# Reworking a minibinder against a DUF6036 domain-containing protein

The target, a DUF6036 domain-containing protein from Bacteria candidate phyla: MNKDLKEFLKSFNAQKVEYMIVGGIAVAYYGYPRYTGDIDVWVKKSRENANKIISAINNFGYAGLDLSIEELIKDNMVFQLGVEPNRIDMITDVDGLTYDEAEKNKKEVLIEDVETYMISLADLKKNKKASGRHKDLEDIENLP

The starting binder: MRHKGPHILIVQDITLKEAERIVEEKKERGFEILKVQVFPKPGTDLVTLKLSMIPLNEEAAAQ

A model of the two together, with the target as the first chain:
Amino acid sequence: MNKDLKEFLKSFNAQKVEYMIVGGIAVAYYGYPRYTGDIDVWVKKSRENANKIISAINNFGYAGLDLSIEELIKDNMVFQLGVEPNRIDMITDVDGLTYDEAEKNKKEVLIEDVETYMISLADLKKNKKASGRHKDLEDIENLP
Amino acid sequence: MRHKGPHILIVQDITLKEAERIVEEKKERGFEILKVQVFPKPGTDLVTLKLSMIPLNEEAAAQ
Repeated sequence: MNKDLKEFLKSFNAQKVEYMIVGGIAVAYYGYPRYTGDIDVWVKKSRENANKIISAINNFGYAGLDLSIEELIKDNMVFQLGVEPNRIDMITDVDGLTYDEAEKNKKEVLIEDVETYMISLADLKKNKKASGRHKDLEDIENLP
Repeated sequence: MRHKGPHILIVQDITLKEAERIVEEKKERGFEILKVQVFPKPGTDLVTLKLSMIPLNEEAAAQ
């Protein structure tokens, strides 16, 4: 995990942002341990959490961005911070699950000494099955 | 697909020329540009790009 991603997650944790790691990092965690450059962060849609996100982003070094509570609580939003290879994607929805359902099963894990919250294996499989793309179905085959 | 909604891309500390290149790249990759915001960094020739866009197809939505 690169330095910018570690600082991002530490800032989210310091502000008590409600989130779960999903996508490629979750696949890597459960399938086999490796670092990938990109991260997908599923964030809870609430005004309280949106305020925490904005604070965390300001403290991380994105101060002065025109990012609003109203944008952060909208359905099906993707917020992409930076460019490849180290892009951070915040998303407000995933396929096949609600945040409240997945939050009940979330896992607290250590990734390179950073405490993180991660989608459960079962919910990751639900998400990938609902998305249904070839890549998603291939990911399921590589998960325990 | 839940990723078919608006994408907001934020890229800090780039030149205006690089910001323009990113906008054109996103068009080529299947995004419709909804809004382009550029925030100058005082005392430099760098900007922050905030790009609002929507994927026009599933390939773009998966990026």

All structures and effects of sequence changes here are computed predictions, not measurements.

## Arg2His, Ile8Thr, Ile10Glu and Gln37His

The starting binder is the first reference, the design to beat. Its Arg2 contacts target Asp95, and Gln37 hydrogen-bonds to target Asp66. On its first strand, Ile8 meets target Glu71, Met77 and Phe79, and Ile10 meets target Tyr62, Leu65 and Leu81.

The predicted binding call for these changes is a loss. Thr8 keeps only its backbone hydrogen bonds, Glu10 loses target Leu81, His37 lets go, and His2 moves to target Arg133. Polar side chains may suit this largely hydrophobic patch poorly.

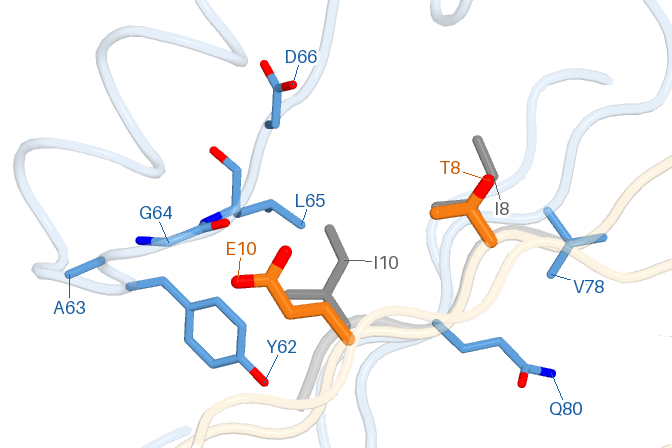
Ile10Glu and Ile8Thr (old side chains gray, new orange) near target Tyr62, Leu65, Val78 and Gln80 (blue). Throughout, dashed lines are the polar contacts of just the one model drawn; the description keeps to bonds found in a majority of the models.

## Pro6Glu and Val11Tyr

Binder Pro6 rests on target Met77 and pairs with the Val78 backbone, while binder Val11 touches target Gly82 and Val83.

With both changes included, the binder is expected to underperform the reference. It docks differently: Glu6 has no lasting contact, and Tyr11 meets target Glu71, Lys74 and Met77. The original strand pairing probably accommodates one or both poorly.

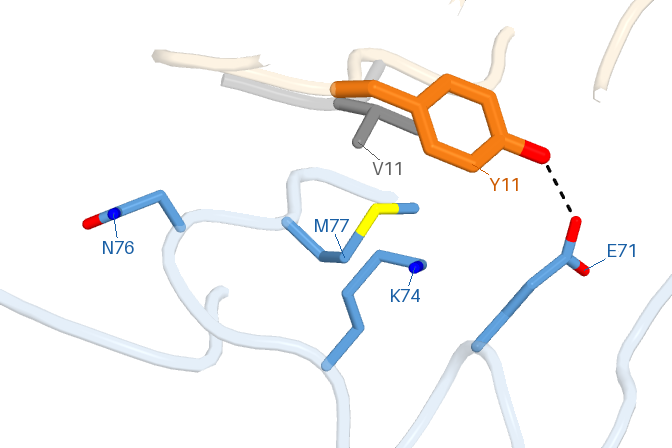
Val11Tyr near target Glu71, Lys74 and Met77, with the old binder overlaid on the new pose.

## Arg2Leu and Gln12Leu

Binder Arg2 lies against target Asp95. Binder Gln12 touches target Tyr62 and hydrogen-bonds to the Gly61 backbone.

The modelled complex binds more tightly, and this variant becomes the reference. Leu2 meets target Arg133, Leu12 stays on target Tyr62, and binder Met1 gains target Asp40. Nonpolar contact may outweigh the lost hydrogen bonds, though neither change can be credited alone.

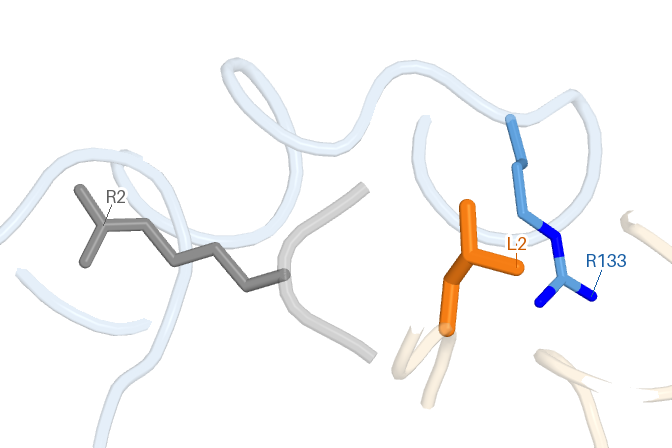
Arg2Leu beside target Arg133, with the old binder overlaid on the new pose.

## His3Ile, Gly5Leu, Ile8Met and Leu9His

Binder His3 touches target Val78 and Ile91, and Gly5 grazes target Asn76. Binder Ile8 covers target Met77 and Phe79, and Leu9 leans on target Gln80.

The computed call is a large loss, with no reliable placement of the binder. Altering adjacent strand residues may disrupt pairing, but the cause is not isolated.

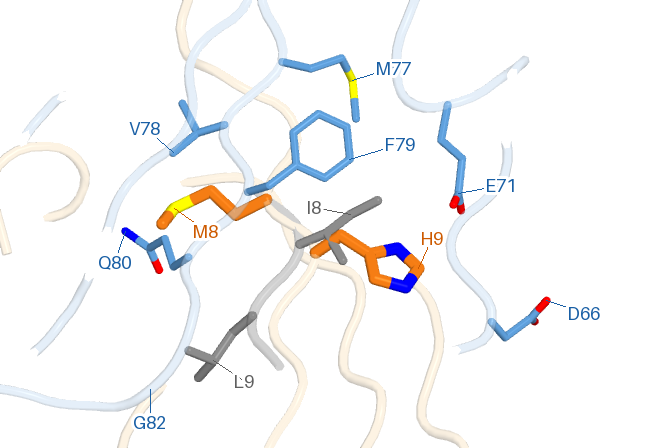
Ile8Met and Leu9His, overlaid on the earlier pose near target Met77, Phe79 and Gln80.

## Ile10Met and Phe39Ala

Binder Ile10 sits against target Tyr62, Leu65 and Leu81. Phe39, on the binder's second strand, touches target Asp66.

Carrying this pair, the binder is predicted to trail the reference. It shifts, leaving Met10 against only target Gln80 and Ala39 without a partner. Flexible methionine may anchor the strand less well than branched isoleucine.

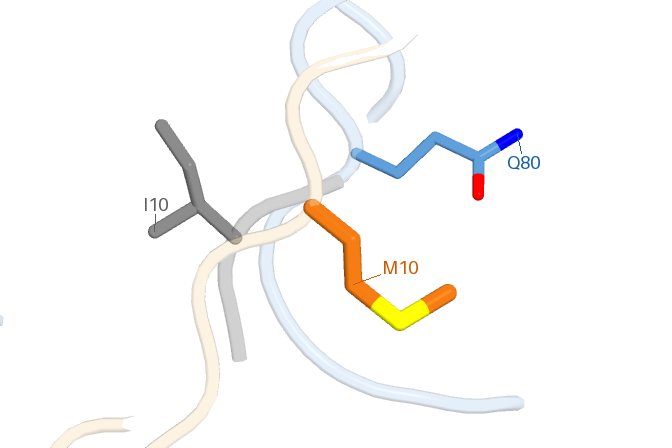
Ile10Met beside target Gln80, with the old binder overlaid on the new pose.

## Ile10Met and Leu12Ile

Binder Ile10 and Leu12 both contact target Tyr62.

The predicted complex binds less tightly than the reference. The binder slides again: Met10 only brushes target Gln80, and Ile12 moves to target Gly82 and Val83. The repeated displacement points to the shared change, Ile10Met.

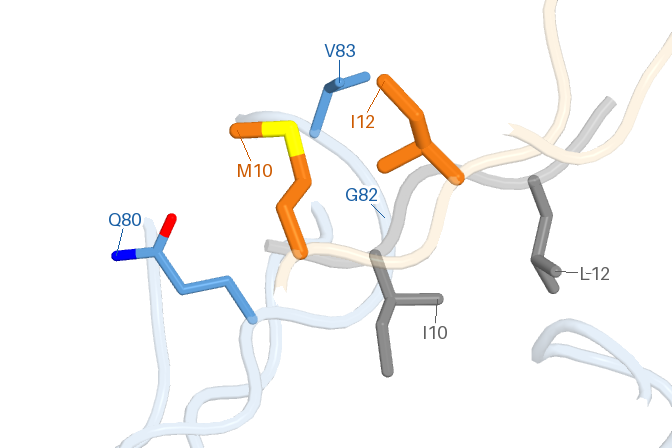
Ile10Met and Leu12Ile near target Gln80, Gly82 and Val83, with the old binder overlaid on the new pose.

## Leu9Gln

Binder Leu9 lies against target Gln80, between the residues that pair with the target's backbone.

The predicted call is a large loss, and no dependable docking emerges. Such a modest contact hardly explains this; leucine may also hold the binder's strand in shape.

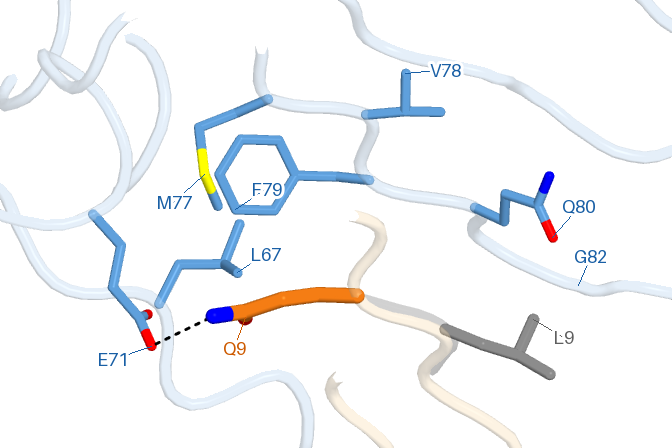
Leu9Gln near target Val78, Phe79 and Gln80.

## Leu2Ala

Leu2, in the binder's opening loop, touches target Arg133.

With alanine here, the binder is expected to track the reference closely, so leucine stays. Ala2 still reaches target Arg133, suggesting that leucine's extra carbons add little.

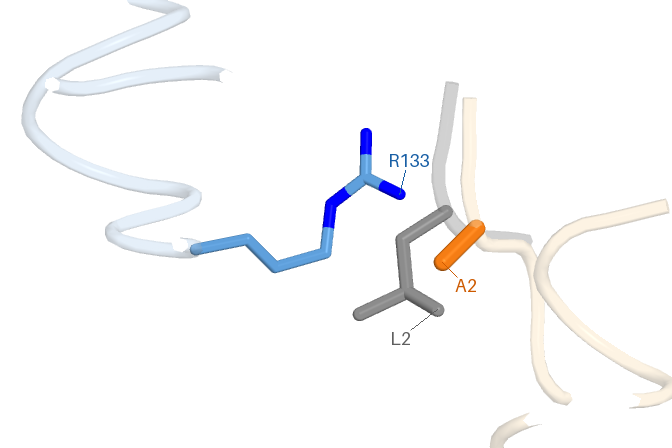
Leu2Ala beside target Arg133.

## Leu12Arg and Ala61Glu

Binder Leu12 rests on target Tyr62, while Ala61, in the binder's second helix, makes no persistent contact.

The modelled complex binds far less tightly, and its arrangement is uncertain. Arginine is the likelier cause because it sits at the interface, but the changes are not tested separately.

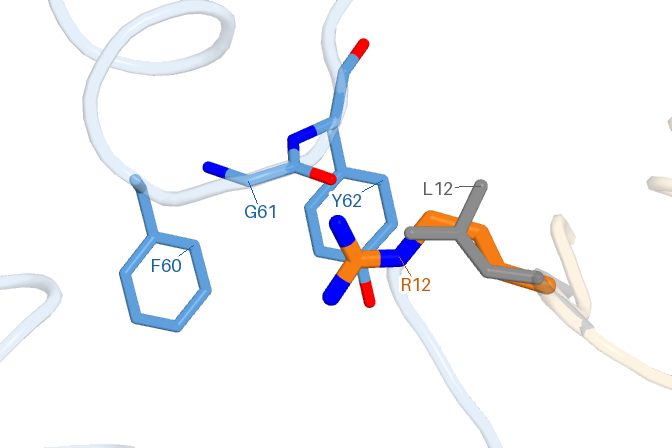
Leu12Arg, overlaid on the earlier pose near target Phe60, Gly61 and Tyr62.

## Phe39Ala

Binder Phe39, which touches target Asp66, now changes alone.

The computed call is essentially no change, and the reference stands. Ala39 gives up the contact, so the ring appears dispensable. This further implicates Ile10Met in their earlier joint loss.

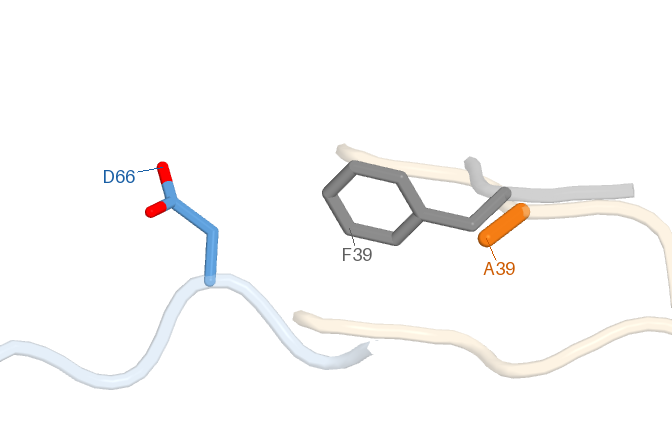
Phe39Ala near target Asp66.

## Leu2Tyr

Binder Leu2 contacts target Arg133.

With tyrosine in its place, the binder is predicted to outbind the reference, and it takes over that role. Tyr2 keeps the same partner. An aromatic ring can attract arginine's flat, charged tip, which may explain a gain where leucine and alanine are interchangeable.

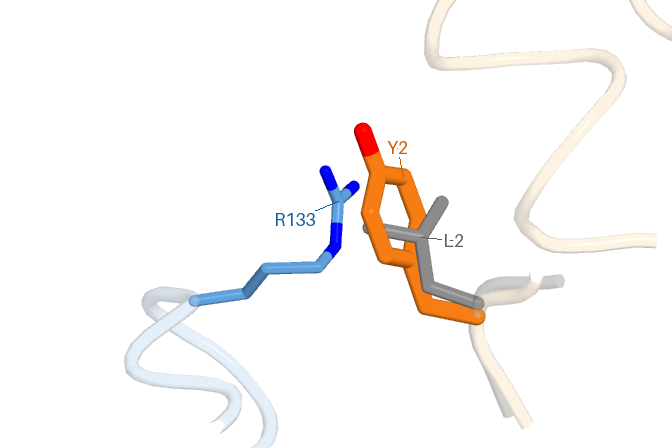
Leu2Tyr beside target Arg133.

## Met1Asn, Ile10Gln, Leu12Phe and Ile22Phe

Binder Met1 nestles against target Val22, Gly23, Asp40 and Val94. Binder Ile10 meets target Leu65 and Leu81, Leu12 meets target Tyr62, and Ile22 skims target Val83.

The predicted complex binds far less tightly. Asn1 retains only target Asp40, and Gln10 trades target Leu81 for Asp66. Both phenylalanines find contacts, but these apparently cannot offset making the hydrophobic anchors polar.

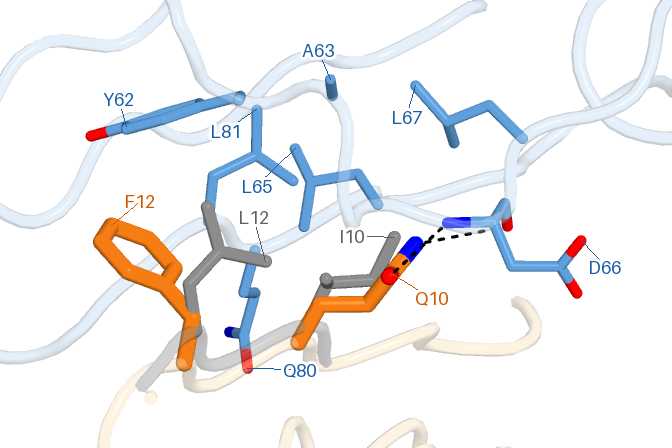
Ile10Gln and Leu12Phe near target Tyr62, Leu65, Asp66 and Leu81.

## Lys50Asn

Lys50, on the binder's third strand, forms salt bridges with target Asp66 and Glu71 and hydrogen-bonds to the Asp66 backbone.

The modelled call is a loss. Asn50 keeps none of these links, probably because it is short and neutral where the acidic patch favors a long, positive side chain.

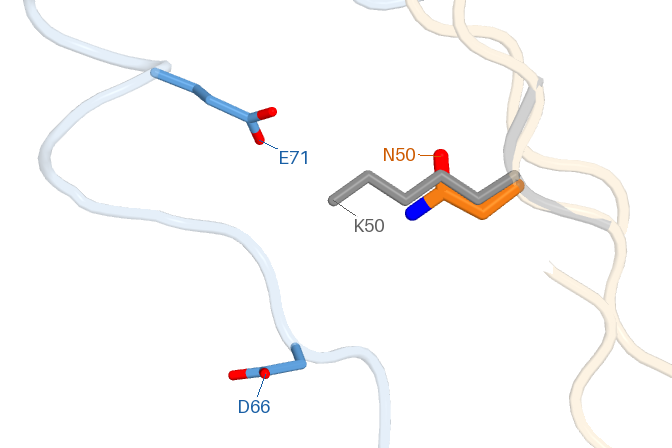
Lys50Asn near target Asp66 and Glu71.

## Leu9Val

Binder Leu9 leans on target Gln80.

With valine substituted, the binder is expected to fall far behind the reference. Val9 takes up the backbone bonds to target Val78 and Gln80 that binder Ile8 made, and binder Tyr2 loses target Arg133. The strand seems to slip out of register, so hydrophobicity alone appears insufficient here.

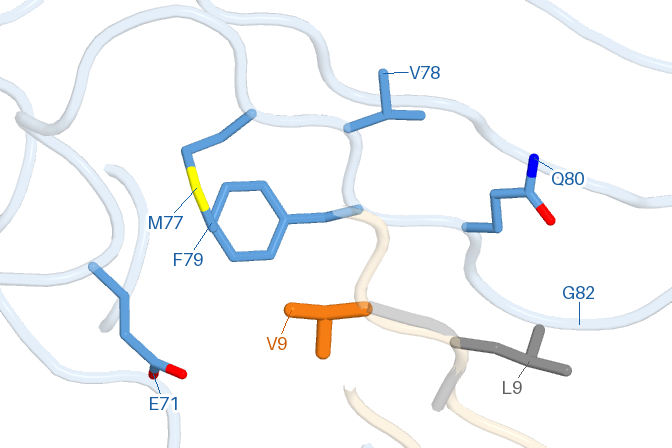
Leu9Val near target Val78, Phe79 and Gln80.

## Ile10Val, Ile22Leu, Lys26Ala and Ala62Arg

Binder Ile10 contacts target Leu65 and Leu81. In the binder's helices, Ile22 grazes target Val83, Lys26 lies near target Arg87, and Ala62 brushes target Arg133.

The computed complex binds less tightly than the reference. Val10 keeps its partners and Leu22 touches target Val83. Ala26 removes a like-charge pairing, but binder Arg62 and Arg29 now approach target Arg133 and Arg87, respectively. Repulsion or valine's smaller size could be responsible.

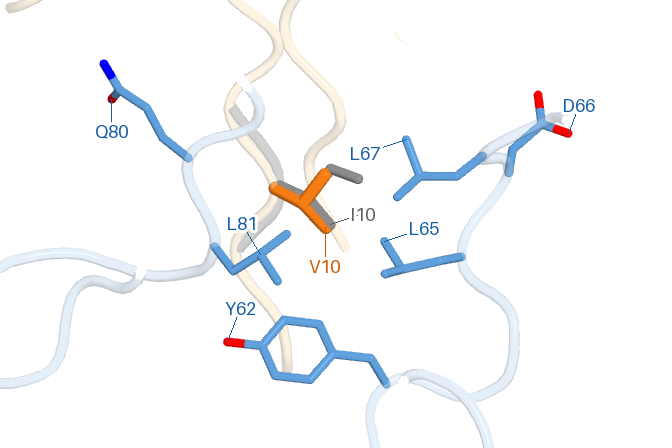
Ile10Val near target Leu65, Gln80 and Leu81.

## Pro6Val, His7Arg, Leu12Glu and Lys26Tyr

Binder Pro6 touches target Met77, His7 touches target Val78, and Leu12 touches target Tyr62. Binder Lys26 sits near the similarly charged target Arg87.

The predicted call is a gain, making this variant the reference. Val6 and Glu12 keep those contacts. Arg7 forms a salt bridge with target Asp89 despite nearby Arg87, and both Arg7 and Tyr26 hydrogen-bond to target Gln80. This polar network plausibly helps, though no change is isolated.

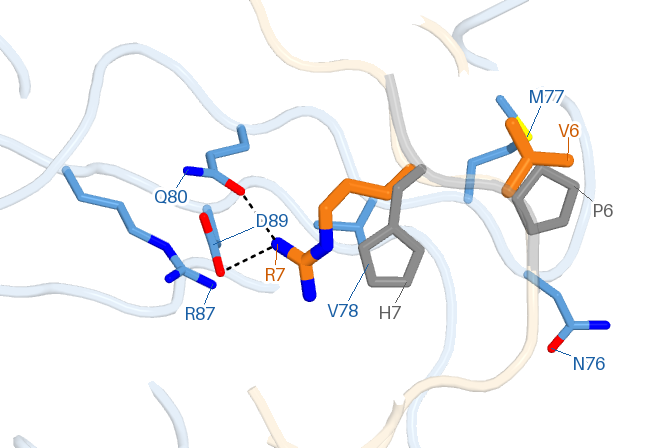
His7Arg and Pro6Val near target Met77, Val78, Gln80, Arg87 and Asp89.

## Val6Ile, Val11Glu, Lys50Tyr and Glu58Lys

Binder Val6 meets target Met77, Val11 meets target Gly82, and Lys50 engages target Asp66 and Glu71. Binder Glu58 has no regular partner.

With these changes, the binder is predicted to underperform the reference by a wide margin. Ile6 and Glu11 keep their contacts and Lys58 makes none, while Tyr50 only hydrogen-bonds to the backbone of target Gly64. Losing lysine's charge probably contributes, as with Lys50Asn.

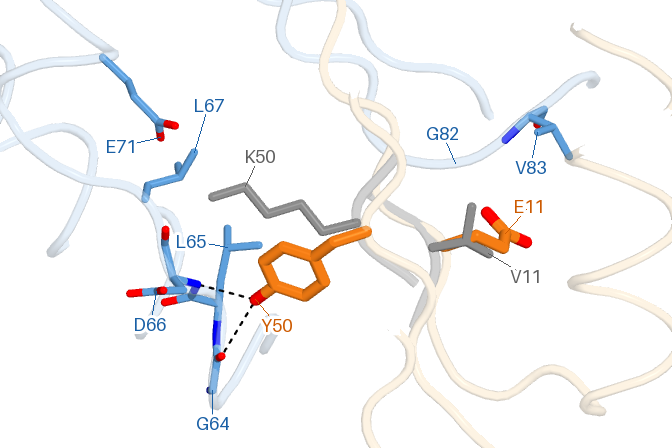
Lys50Tyr and Val11Glu near target Gly64, Asp66, Glu71 and Gly82.

## What the target wants

The best design carries Arg2Tyr, Pro6Val, His7Arg, Gln12Glu and Lys26Tyr, and is predicted to bind far better than the start, with a confidently modelled interface.

Its sequence: MYHKGVRILIVEDITLKEAERIVEEYKERGFEILKVQVFPKPGTDLVTLKLSMIPLNEEAAAQ

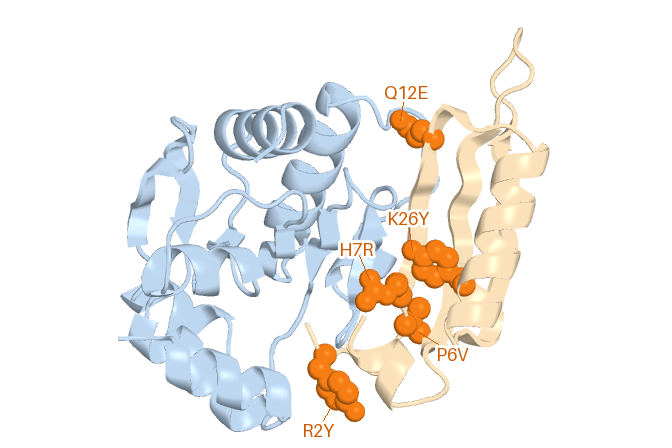
The final complex, with the target pale blue, the binder pale orange and the changed side chains as orange spheres.

The predictions favor a binder strand whose residues 6, 8 and 10 pair with the backbone of target Val78, Gln80 and Gly82. They favor leucine at binder position 9 and, on evidence from combined changes, isoleucines at 8 and 10 against the target's hydrophobic patch and Met1 against target Val22 and Val94.

Around that core, they favor an aromatic Tyr2 at target Arg133 and a positive Lys50 at target Asp66 and Glu71. Binder Arg7 and Tyr26, near target Gln80, are supported only as part of a group. Binder Phe39 appears optional, and position 12 accepts leucine or glutamate.

The predictions argue against replacing binder Leu9, putting methionine or polar residues at 10, removing the charge at 50, or otherwise pushing the strand out of register.